Substitutions in an antibody Fv modelled against a DUF6455 protein

A tryptophan, next to a tyrosine on the same helix, lies at the centre of the site studied here on a DUF6455 domain-containing protein from Paracoccaceae. All structures and binding outcomes are computed predictions, not measurements.

Target sequence: MTCHPPKPLGDATTHYWLVQDMARAAGVDLAAEVESGNLTTENWSNMVQRCRGCAWERDGGCSRWMAAQETDDPIDVPSLCENVETFAKLRMPAAE

Starting Fv: VH: QVQLQQPGAELVKPGASVKLSCKASGYTSAYDVDHWVKQRPGHGLEWIGEIYPYDGYTNYNEKIQKKATLTADKSSSTAFMQLSSLTSEDSAVYYCARLEMITIDIVWGAGTTVTVSS VL: DILLTQSPAILSVSPGERVSFSCRASQSVMRPLHWYQQRTNGSPRLLIKYANQLASGIPSRFSGSGSGTDFTLSINSVESEDIANYYCQQAWYKPWTFGSGTKLEIK

The predicted pose of the binder on its target:
Amino acid sequence: MTCHPPKPLGDATTHYWLVQDMARAAGVDLAAEVESGNLTTENWSNMVQRCRGCAWERDGGCSRWMAAQETDDPIDVPSLCENVETFAKLRMPAAE
Amino acid sequence: QVQLQQPGAELVKPGASVKLSCKASGYTSAYDVDHWVKQRPGHGLEWIGEIYPYDGYTNYNEKIQKKATLTADKSSSTAFMQLSSLTSEDSAVYYCARLEMITIDIVWGAGTTVTVSS
Amino acid sequence: DILLTQSPAILSVSPGERVSFSCRASQSVMRPLHWYQQRTNGSPRLLIKYANQLASGIPSRFSGSGSGTDFTLSINSVESEDIANYYCQQAWYKPWTFGSGTKLEIK
């Protein structure tokens, strides 16, 4: 097996949008989570960096899945998402 | 709140280069993304590219990649765009705009008017 | 590149009237669809982000709606300070693209 060069990270802005859209799909308000102290700005940046390295999105998988969502109800984050565990922890609605 | 400061005007000769600055003041973050946009009459608003100061990532509009080079200095909270080999087609107002990570607001500078004149 | 078509090019209304601006995308875009106000000799000012979220410091008379390819900016009671050009922008696909604008005139 040859040593491969490091894979380039995805576009920063695109992955900020993907993290926002996945949060919305999961019923998570990231800004509210930051305000309440459940999420730090460093934690949010780490979510974006994990998303930028996501193999699923390398060929547009997350983007296509996201574009196909037609429901307003919160849905389970796919296990292919690098942030699936983080969203599971944050998913509880703040208003409940 | 964040303010973006740009020089008001630059007068340059055809074939020359110019380096435009965009200095952030107020609360700033290495996690914000700096964007650059060109505006001139008849051509509307045109996205030039972006730079992510956290790791230096850049992405350019392919149509104008040969003209612009984006850099950033995190210590001074300043983004730069160098425009090279200027022609009259490059006379325009050039804006910097910052996408703030937390708010997802986009804050705009006042723009630099570049005039390319013999 | 994603084409954003704004119509009409000019809207002329009286103070206090409701006005709506149309933006149509050449293909379905994700939620990063933004609206800007630009006054004569001014820079763009973000009004609506993410299709329907009010940007910081923007009066509540502004609102946004729509999804997919069809988006609307509304002012529910136009004021004289709203004289400007209004642009939509899609920020999902690279390159970012802007509509050609709609000029609001107040009679």
């Amino acid at each position: 097996m040859t040593c491969h060069p490091p894979k380039p990270l995805g576009d920063a802005t695109t992955h900020y949008w993907l993290v926002q859209d996945m949060a919305r799909a999961a019923g998570v308000d990231l800004a509210a989570e930051v305000e309440s102290g459940n999420l730090t700005t460093e934690n949010w940046s780490n979510m974006v960096q994990r998303c930028r390295g996501c193999a699923w999105e390398r060929d547009g998988g997350c983007s296509r899945w996201m574009a196909a969502q037609e429901t307003d109800d919160p849905i389970d984050v796919p296990s292919l998402c690098e942030n699936v565990e983080t969203f599971a922890k944050l998913r509880m609605p703040a208003a409940e | 709140q964040v303010q973006l400061q740009q020089p008001g005007a630059e007068l340059v000769k055809p074939g020359a280069s110019v380096k435009l600055s965009c200095k952030a003041s107020g609360y700033t973050s290495a996690y914000d993304v700096d964007h650059w946009v060109k505006q001139r009459p008849g051509h509307g608003l045109e996205w030039i590219g972006e730079i992510y100061p956290y790791d230096g990532y850049t992405n350019y509009n392919e149509k104008i990649q040969k003209k612009a080079t984006l850099t950033a200095d995190k210590s001074s909270s300043t983004a730069f765009m160098q425009l090279s080999s200027l022609t009259s087609e490059d006379s325009a107002v050039y804006y910097c705009a910052r996408l703030e990570m937390i708010t997802i607001d986009i804050v705009w500078g006042a723009g630099t008017t570049v005039t390319v004149s013999s | 590149d994603i084409l954003l078509t704004q119509s009409p090019a000019i809207l002329s209304v009286s103070p206090g009237e409701r006005v709506s601006f149309s933006c149509r995308a050449s293909q379905s875009v994700m939620r990063p669809l933004h609206w800007y106000q630009q006054r004569t000799n001014g820079s763009p000012r973000l009004l609506i982000k993410y299709a329907n979220q009010l940007a910081s410091g923007i009066p509540s008379r502004f609102s946004g709606s729509g999804s997919g390819t069809d988006f609307t900016l509304s002012i529910n009671s136009v004021e004289s300070e709203d004289i400007a050009n209004y642009y939509c922008q899609q920020a999902w696909y690279k390159p970012w693209t802007f509509g050609s604008g709609t000029k609001l005139e107040i009679k």

Binder residues carry H: (heavy chain) or L: (light chain), and target residues have no prefix. Numbering is sequential along each chain. Each step modifies the reference, meaning the best design so far, which changes only when a variant improves on it.

Step 1. H:Y52D and H:Y54T replace two CDR-H2 tyrosines. H:Y52 contacts A12, Y16 and R52 and hydrogen-bonds to Y16 and Q49, while H:Y54 rests against Q49. With both present, the binder's predicted hold loosens greatly. No reliable pose emerges; the short polar replacements probably cannot cover the surface that the rings did.

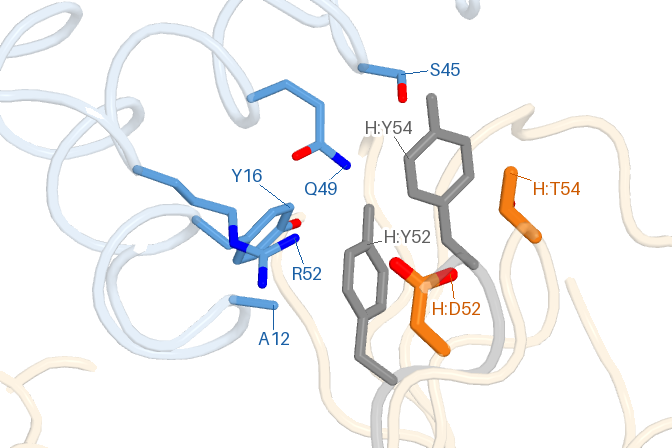
H:Y52D and H:Y54T near A12, Y16, Q49 and R52, with old side chains gray, new ones orange and target residues blue. Dashes in these pictures mark polar contacts in a single prediction; the description keeps to bonds found in a majority of the models.

Step 2. L:P32W and L:W92T alter two neighbours of W17, of which L:W92 also touches T14, L18 and S63. Predicted association is on par with the reference. L:T92 makes no lasting contact, but L:W32 reaches T14, W17, L18 and D21, hydrogen-bonding to the last. One tryptophan may compensate for the other.

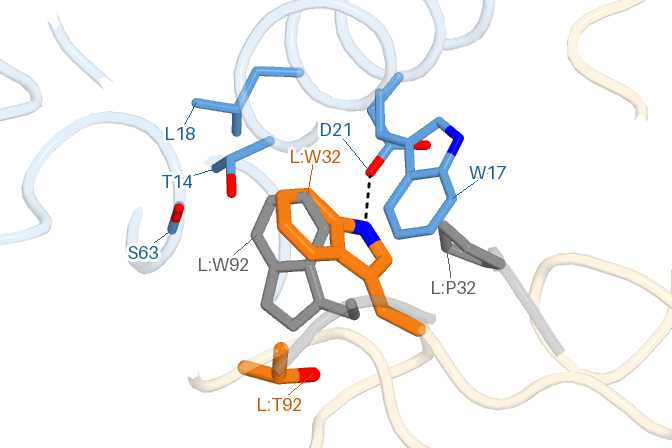
L:P32W and L:W92T with T14, W17, L18, D21 and S63.

Step 3. H:Y57W replaces a tyrosine that lies against D11 and hydrogen-bonds to it, and L:P32V replaces the proline beside W17. The model indicates impaired binding. The pose is uncertain, and either the missing hydroxyl or a change in CDR-L1 shape could be responsible.

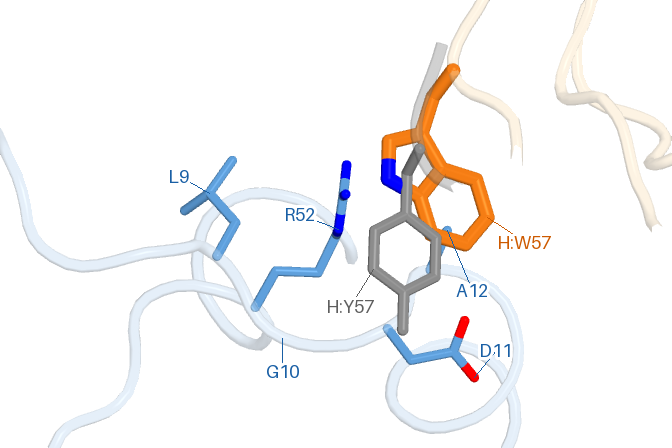
H:Y57W near D11, A12 and R52.

Step 4. H:Y54D and H:I104R change the ring on Q49 and a CDR-H3 isoleucine touching W17 and Q20. When they are introduced, the predicted complex is much weaker. It has no dependable geometry, possibly because charges replace side chains that lay against uncharged residues.

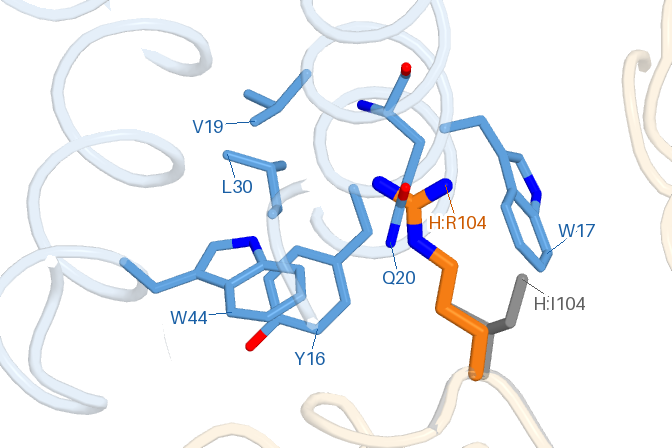
H:I104R, overlaid on the reference pose, near Y16, W17, Q20 and W44.

Step 5. H:Y57P and H:N59R replace two hydrogen-bond partners of D11. With this pair, the modelled grip slackens sharply. No pose is well defined. Arginine could in principle pair with D11, but proline loses the hydroxyl and may distort CDR-H2.

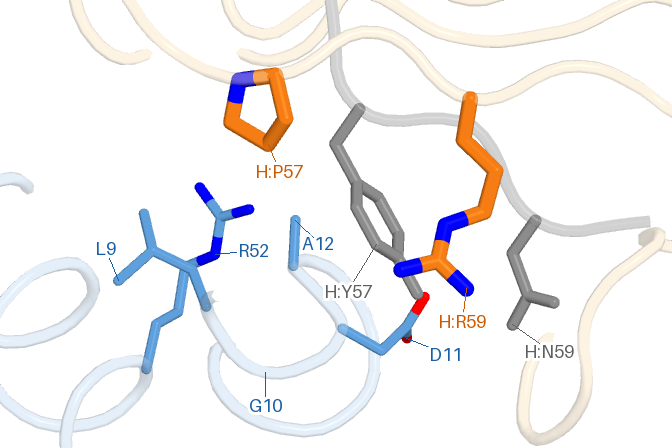
H:Y57P and H:N59R near G10, D11, A12 and R52.

Step 6. H:Y31F alters a CDR-H1 residue that touches S45 and bonds to Y16 through its backbone, and L:P32L alters the proline on W17. Predicted association is strongly disfavored relative to the reference. With no trustworthy pose, contacts cannot explain why such modest changes cost so much.

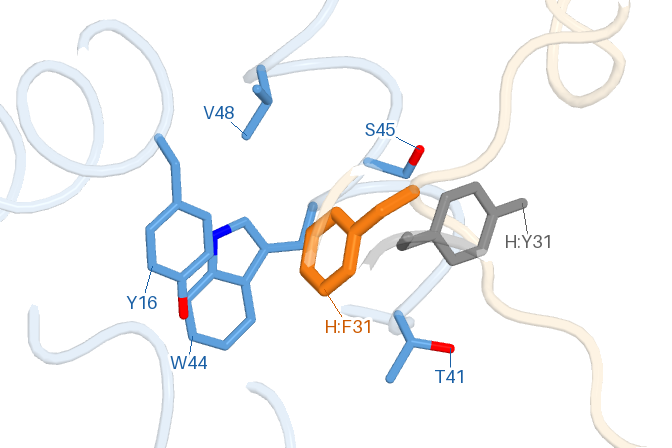
H:Y31F near Y16, T41, W44 and S45.

Step 7. H:E50K reverses a charge that sits near D11 and hydrogen-bonds to T13. L:Y50S removes a CDR-L2 ring that contacts and hydrogen-bonds to W17 and D21. The model reports severely impaired binding and settles on no clear pose. Any relief of repulsion with D11 is apparently outweighed by lost bonds or packing.

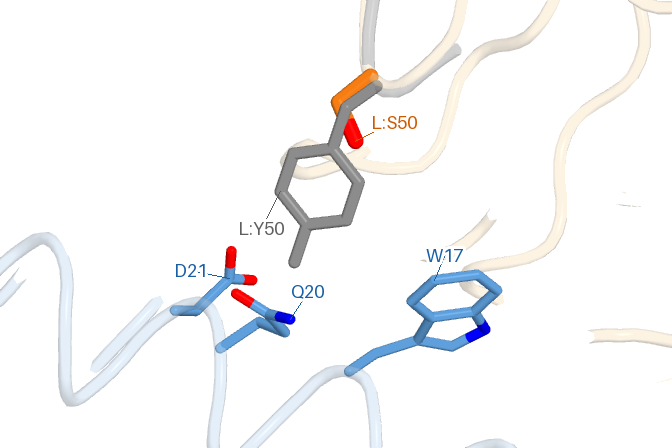
L:Y50S, overlaid on the reference pose, with W17, Q20 and D21.

Step 8. H:M101F replaces a CDR-H3 methionine touching Y16 and W44, and L:W96S replaces a tryptophan on T13. The resulting complex is predicted to be much tighter, and becomes the reference. H:F101 contacts Y16, T41, W44, S45 and V48 and bonds to Y16 through its backbone, while L:S96 loses contact. The ring plausibly fills this largely hydrophobic pocket better, although the substitutions are not tested separately.

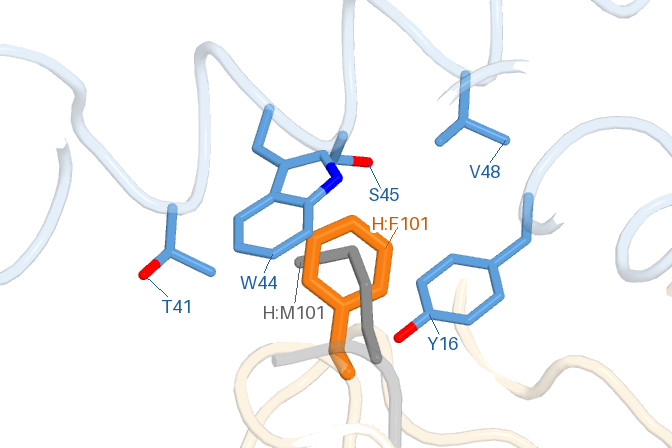
H:M101F with Y16, T41, W44, S45 and V48.

Step 9. H:F101W enlarges the ring in that pocket, and L:W92V shrinks the residue on T14, W17, L18 and S63. The binder's predicted hold stays about the same. H:W101 keeps the pocket contacts except T41, and L:V92 makes only a backbone hydrogen bond to T14. The pocket seems to accept a larger ring, and the light-chain tryptophan looks dispensable.

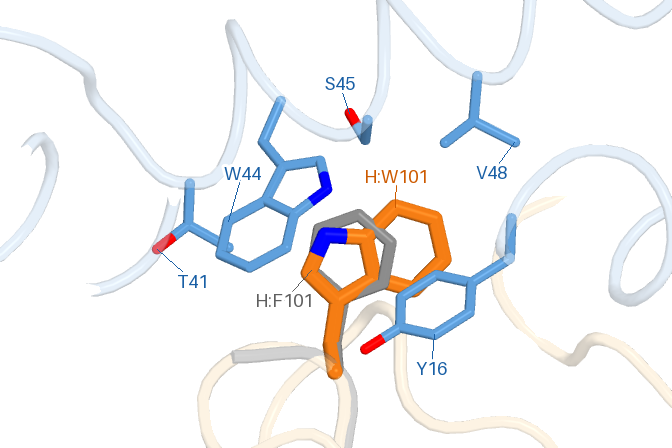
H:F101W with Y16, T41, W44, S45 and V48.

Step 10. L:P32R replaces the proline on W17, and L:K94R replaces a lysine that forms a salt bridge with D11 and bonds to T13 and T14. Computed association falls far below the reference. The arginines pair with D21 and D11 respectively, but position L:94 loses its threonine bonds and L:W92 leaves T14 and W17. Salt bridges apparently do not repay the disturbed fit.

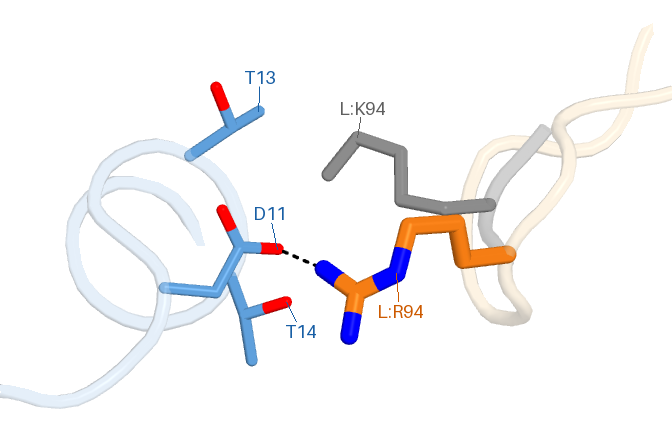
L:K94R with D11, T13 and T14.

Step 11. H:E50S and H:D55Q remove two acidic groups, one bonded to T13 and the other paired with R52. The model gives greatly impaired binding, without a credible pose. Losing these polar anchors probably costs more than removing the like charge near D11 saves.

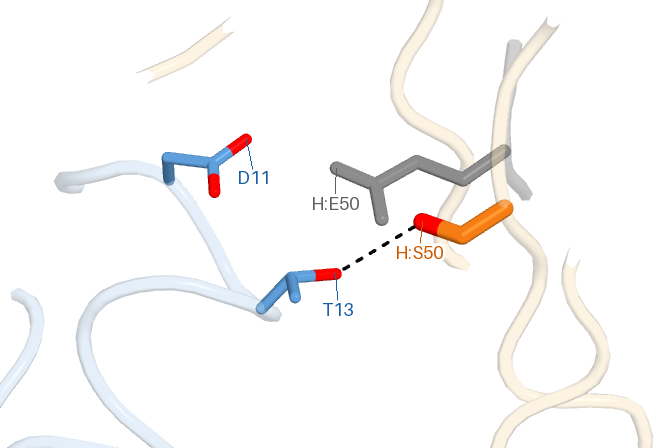
H:E50S with D11 and T13.

Step 12. H:E100F changes a residue that only grazes Y16, and L:H34V changes one now touching W17. When both are introduced, the predicted complex is essentially no different. H:F100 remains peripheral and L:V34 loses contact, suggesting that neither position contributes much.

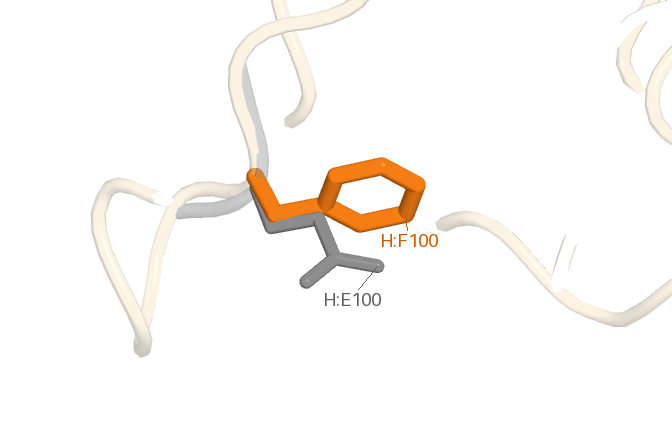
H:E100F, with no target residue close enough to be drawn.

Step 13. H:Y57L replaces the tyrosine on D11 and A12, and H:L99V shortens a leucine now touching Y16 and W17. With these present, the predicted hold loosens greatly. H:L57 loses the D11 hydrogen bond and only brushes R52, while H:V99 no longer reaches the target. Either loss could account for the decline.

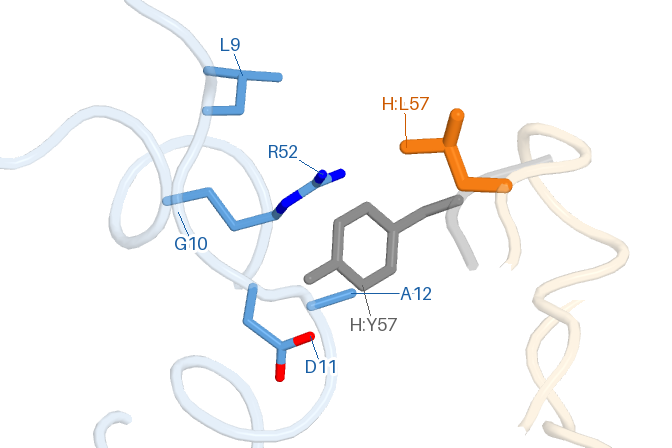
H:Y57L near D11, A12 and R52.

Step 14. H:F101Y adds a hydroxyl to the ring between Y16 and W44, and L:P32V again replaces the proline on W17. Predicted association is heavily disfavored, and the pose is unresolved. Burying a hydroxyl may be costly, but L:P32V also accompanies the decline in step 3.

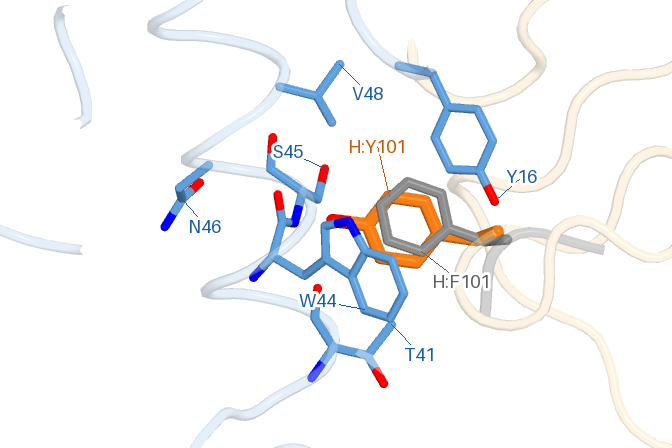
H:F101Y, overlaid on the reference pose, with Y16, T41, W44, S45 and V48.

Step 15. H:V33I lengthens a CDR-H1 residue now touching T13, and L:Y93Q changes one with no stable target contact. The model indicates improved binding, and this variant becomes the reference. H:I33 touches A12, H:H35 bonds to T13, and H:E50 gains a bond to the T13 backbone. A better fit around T13 is a plausible cause, though an indirect effect of L:Q93, still out of contact, remains possible.

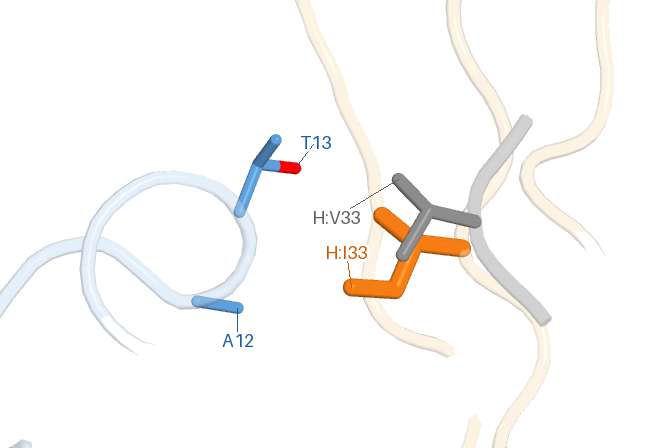
H:V33I with A12 and T13.

Step 16. H:L99V and H:F101Y combine changes to the leucine on Y16 and W17 and the phenylalanine in the pocket. The predicted complex is much weaker. H:V99 again loses contact, H:Y101 misses V48, and H:H35 leaves T13. Poorer packing around Y16 is a likely reason, but neither substitution is ever tested alone.

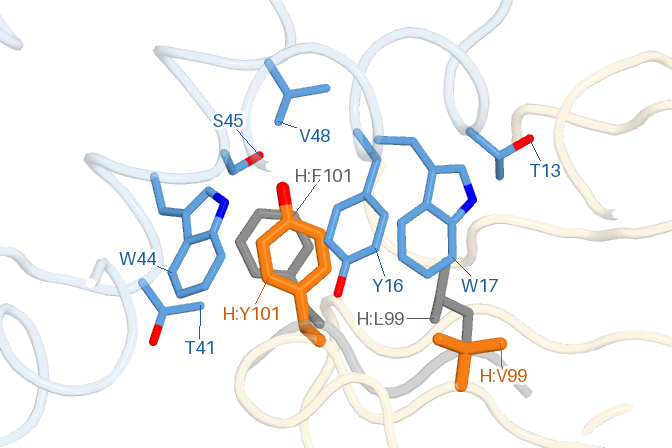
H:F101Y and H:L99V with T13, Y16, W17, W44 and V48.

Step 17. H:I102L reshapes a side chain on T41 and W44, and L:K94M removes the charge paired with D11, along with a bond to T14. With both present, the predicted hold tightens, giving a new reference. H:L102 keeps the same partners, and L:M94 lies against D11 and T13. Nonpolar packing may serve as well as the salt bridge, though the contacts do not clearly explain the gain.

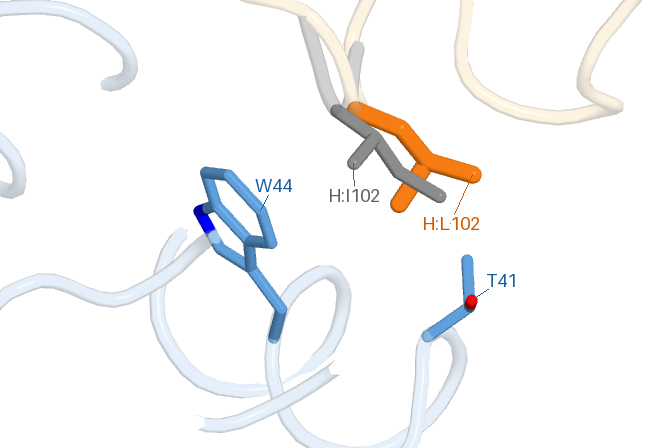
H:I102L with T41 and W44.

Step 18. H:I104G removes a side chain now touching W17 and W44. L:W92N replaces a tryptophan that contacts L18 and S63 and bonds to T14 through its backbone. Predicted association is favored over the reference, and both are retained. H:G104 forms a backbone hydrogen bond to Y16, H:F101 regains T41, and L:N92 keeps only the T14 bond. Less bulk may let the loops settle closer to the helix.

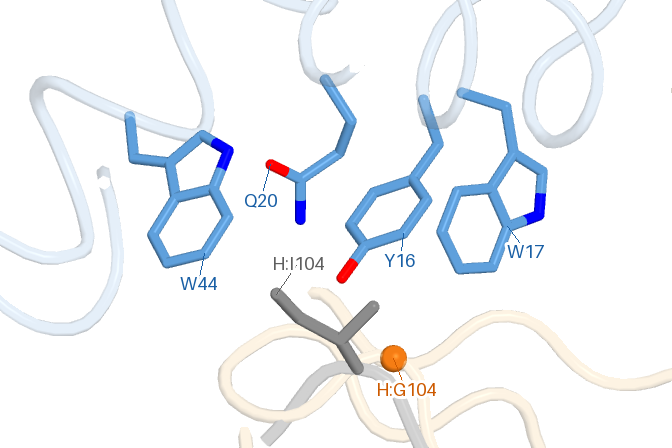
H:I104G with Y16, W17, Q20 and W44.

The best design overall comes from step 18 and carries H:V33I, H:M101F, H:I102L, H:I104G, L:W92N, L:Y93Q, L:K94M and L:W96S. Its interface is modelled with confidence, and it is predicted to bind far better than the starting Fv.

Final Fv: VH: QVQLQQPGAELVKPGASVKLSCKASGYTSAYDIDHWVKQRPGHGLEWIGEIYPYDGYTNYNEKIQKKATLTADKSSSTAFMQLSSLTSEDSAVYYCARLEFLTGDIVWGAGTTVTVSS VL: DILLTQSPAILSVSPGERVSFSCRASQSVMRPLHWYQQRTNGSPRLLIKYANQLASGIPSRFSGSGSGTDFTLSINSVESEDIANYYCQQANQMPSTFGSGTKLEIK

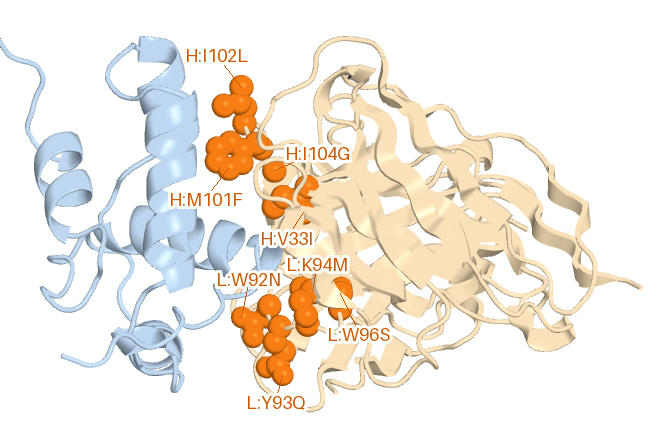
The final complex, with the target pale blue, the binder pale orange and side chains that differ from the start as orange spheres.

Because all substitutions come in pairs, preferences at single positions are inferences. The predictions favor a nonpolar aromatic ring at H:101, in the pocket formed by Y16, T41, W44, S45 and V48, supported by leucines at H:99 and H:102 and glycine at H:104. Around D11, A12 and T13, they favor keeping the hydrogen-bonding H:H35, H:E50, H:Y57 and H:N59, with nonpolar packing from H:I33 and L:M94. They also favor retaining H:Y52 on A12, H:D55 opposite R52, and L:P32 and L:Y50 against W17. Tryptophan is unnecessary at L:92 and L:96.

Changes to avoid, on the same predictions, are valine at H:99, tyrosine at H:101, replacement of H:E50 or H:Y57, and valine, leucine or arginine at L:32. Every variant that introduces a new charged side chain fares poorly, so this target appears to reward close fit and preserved hydrogen bonds more than added charge.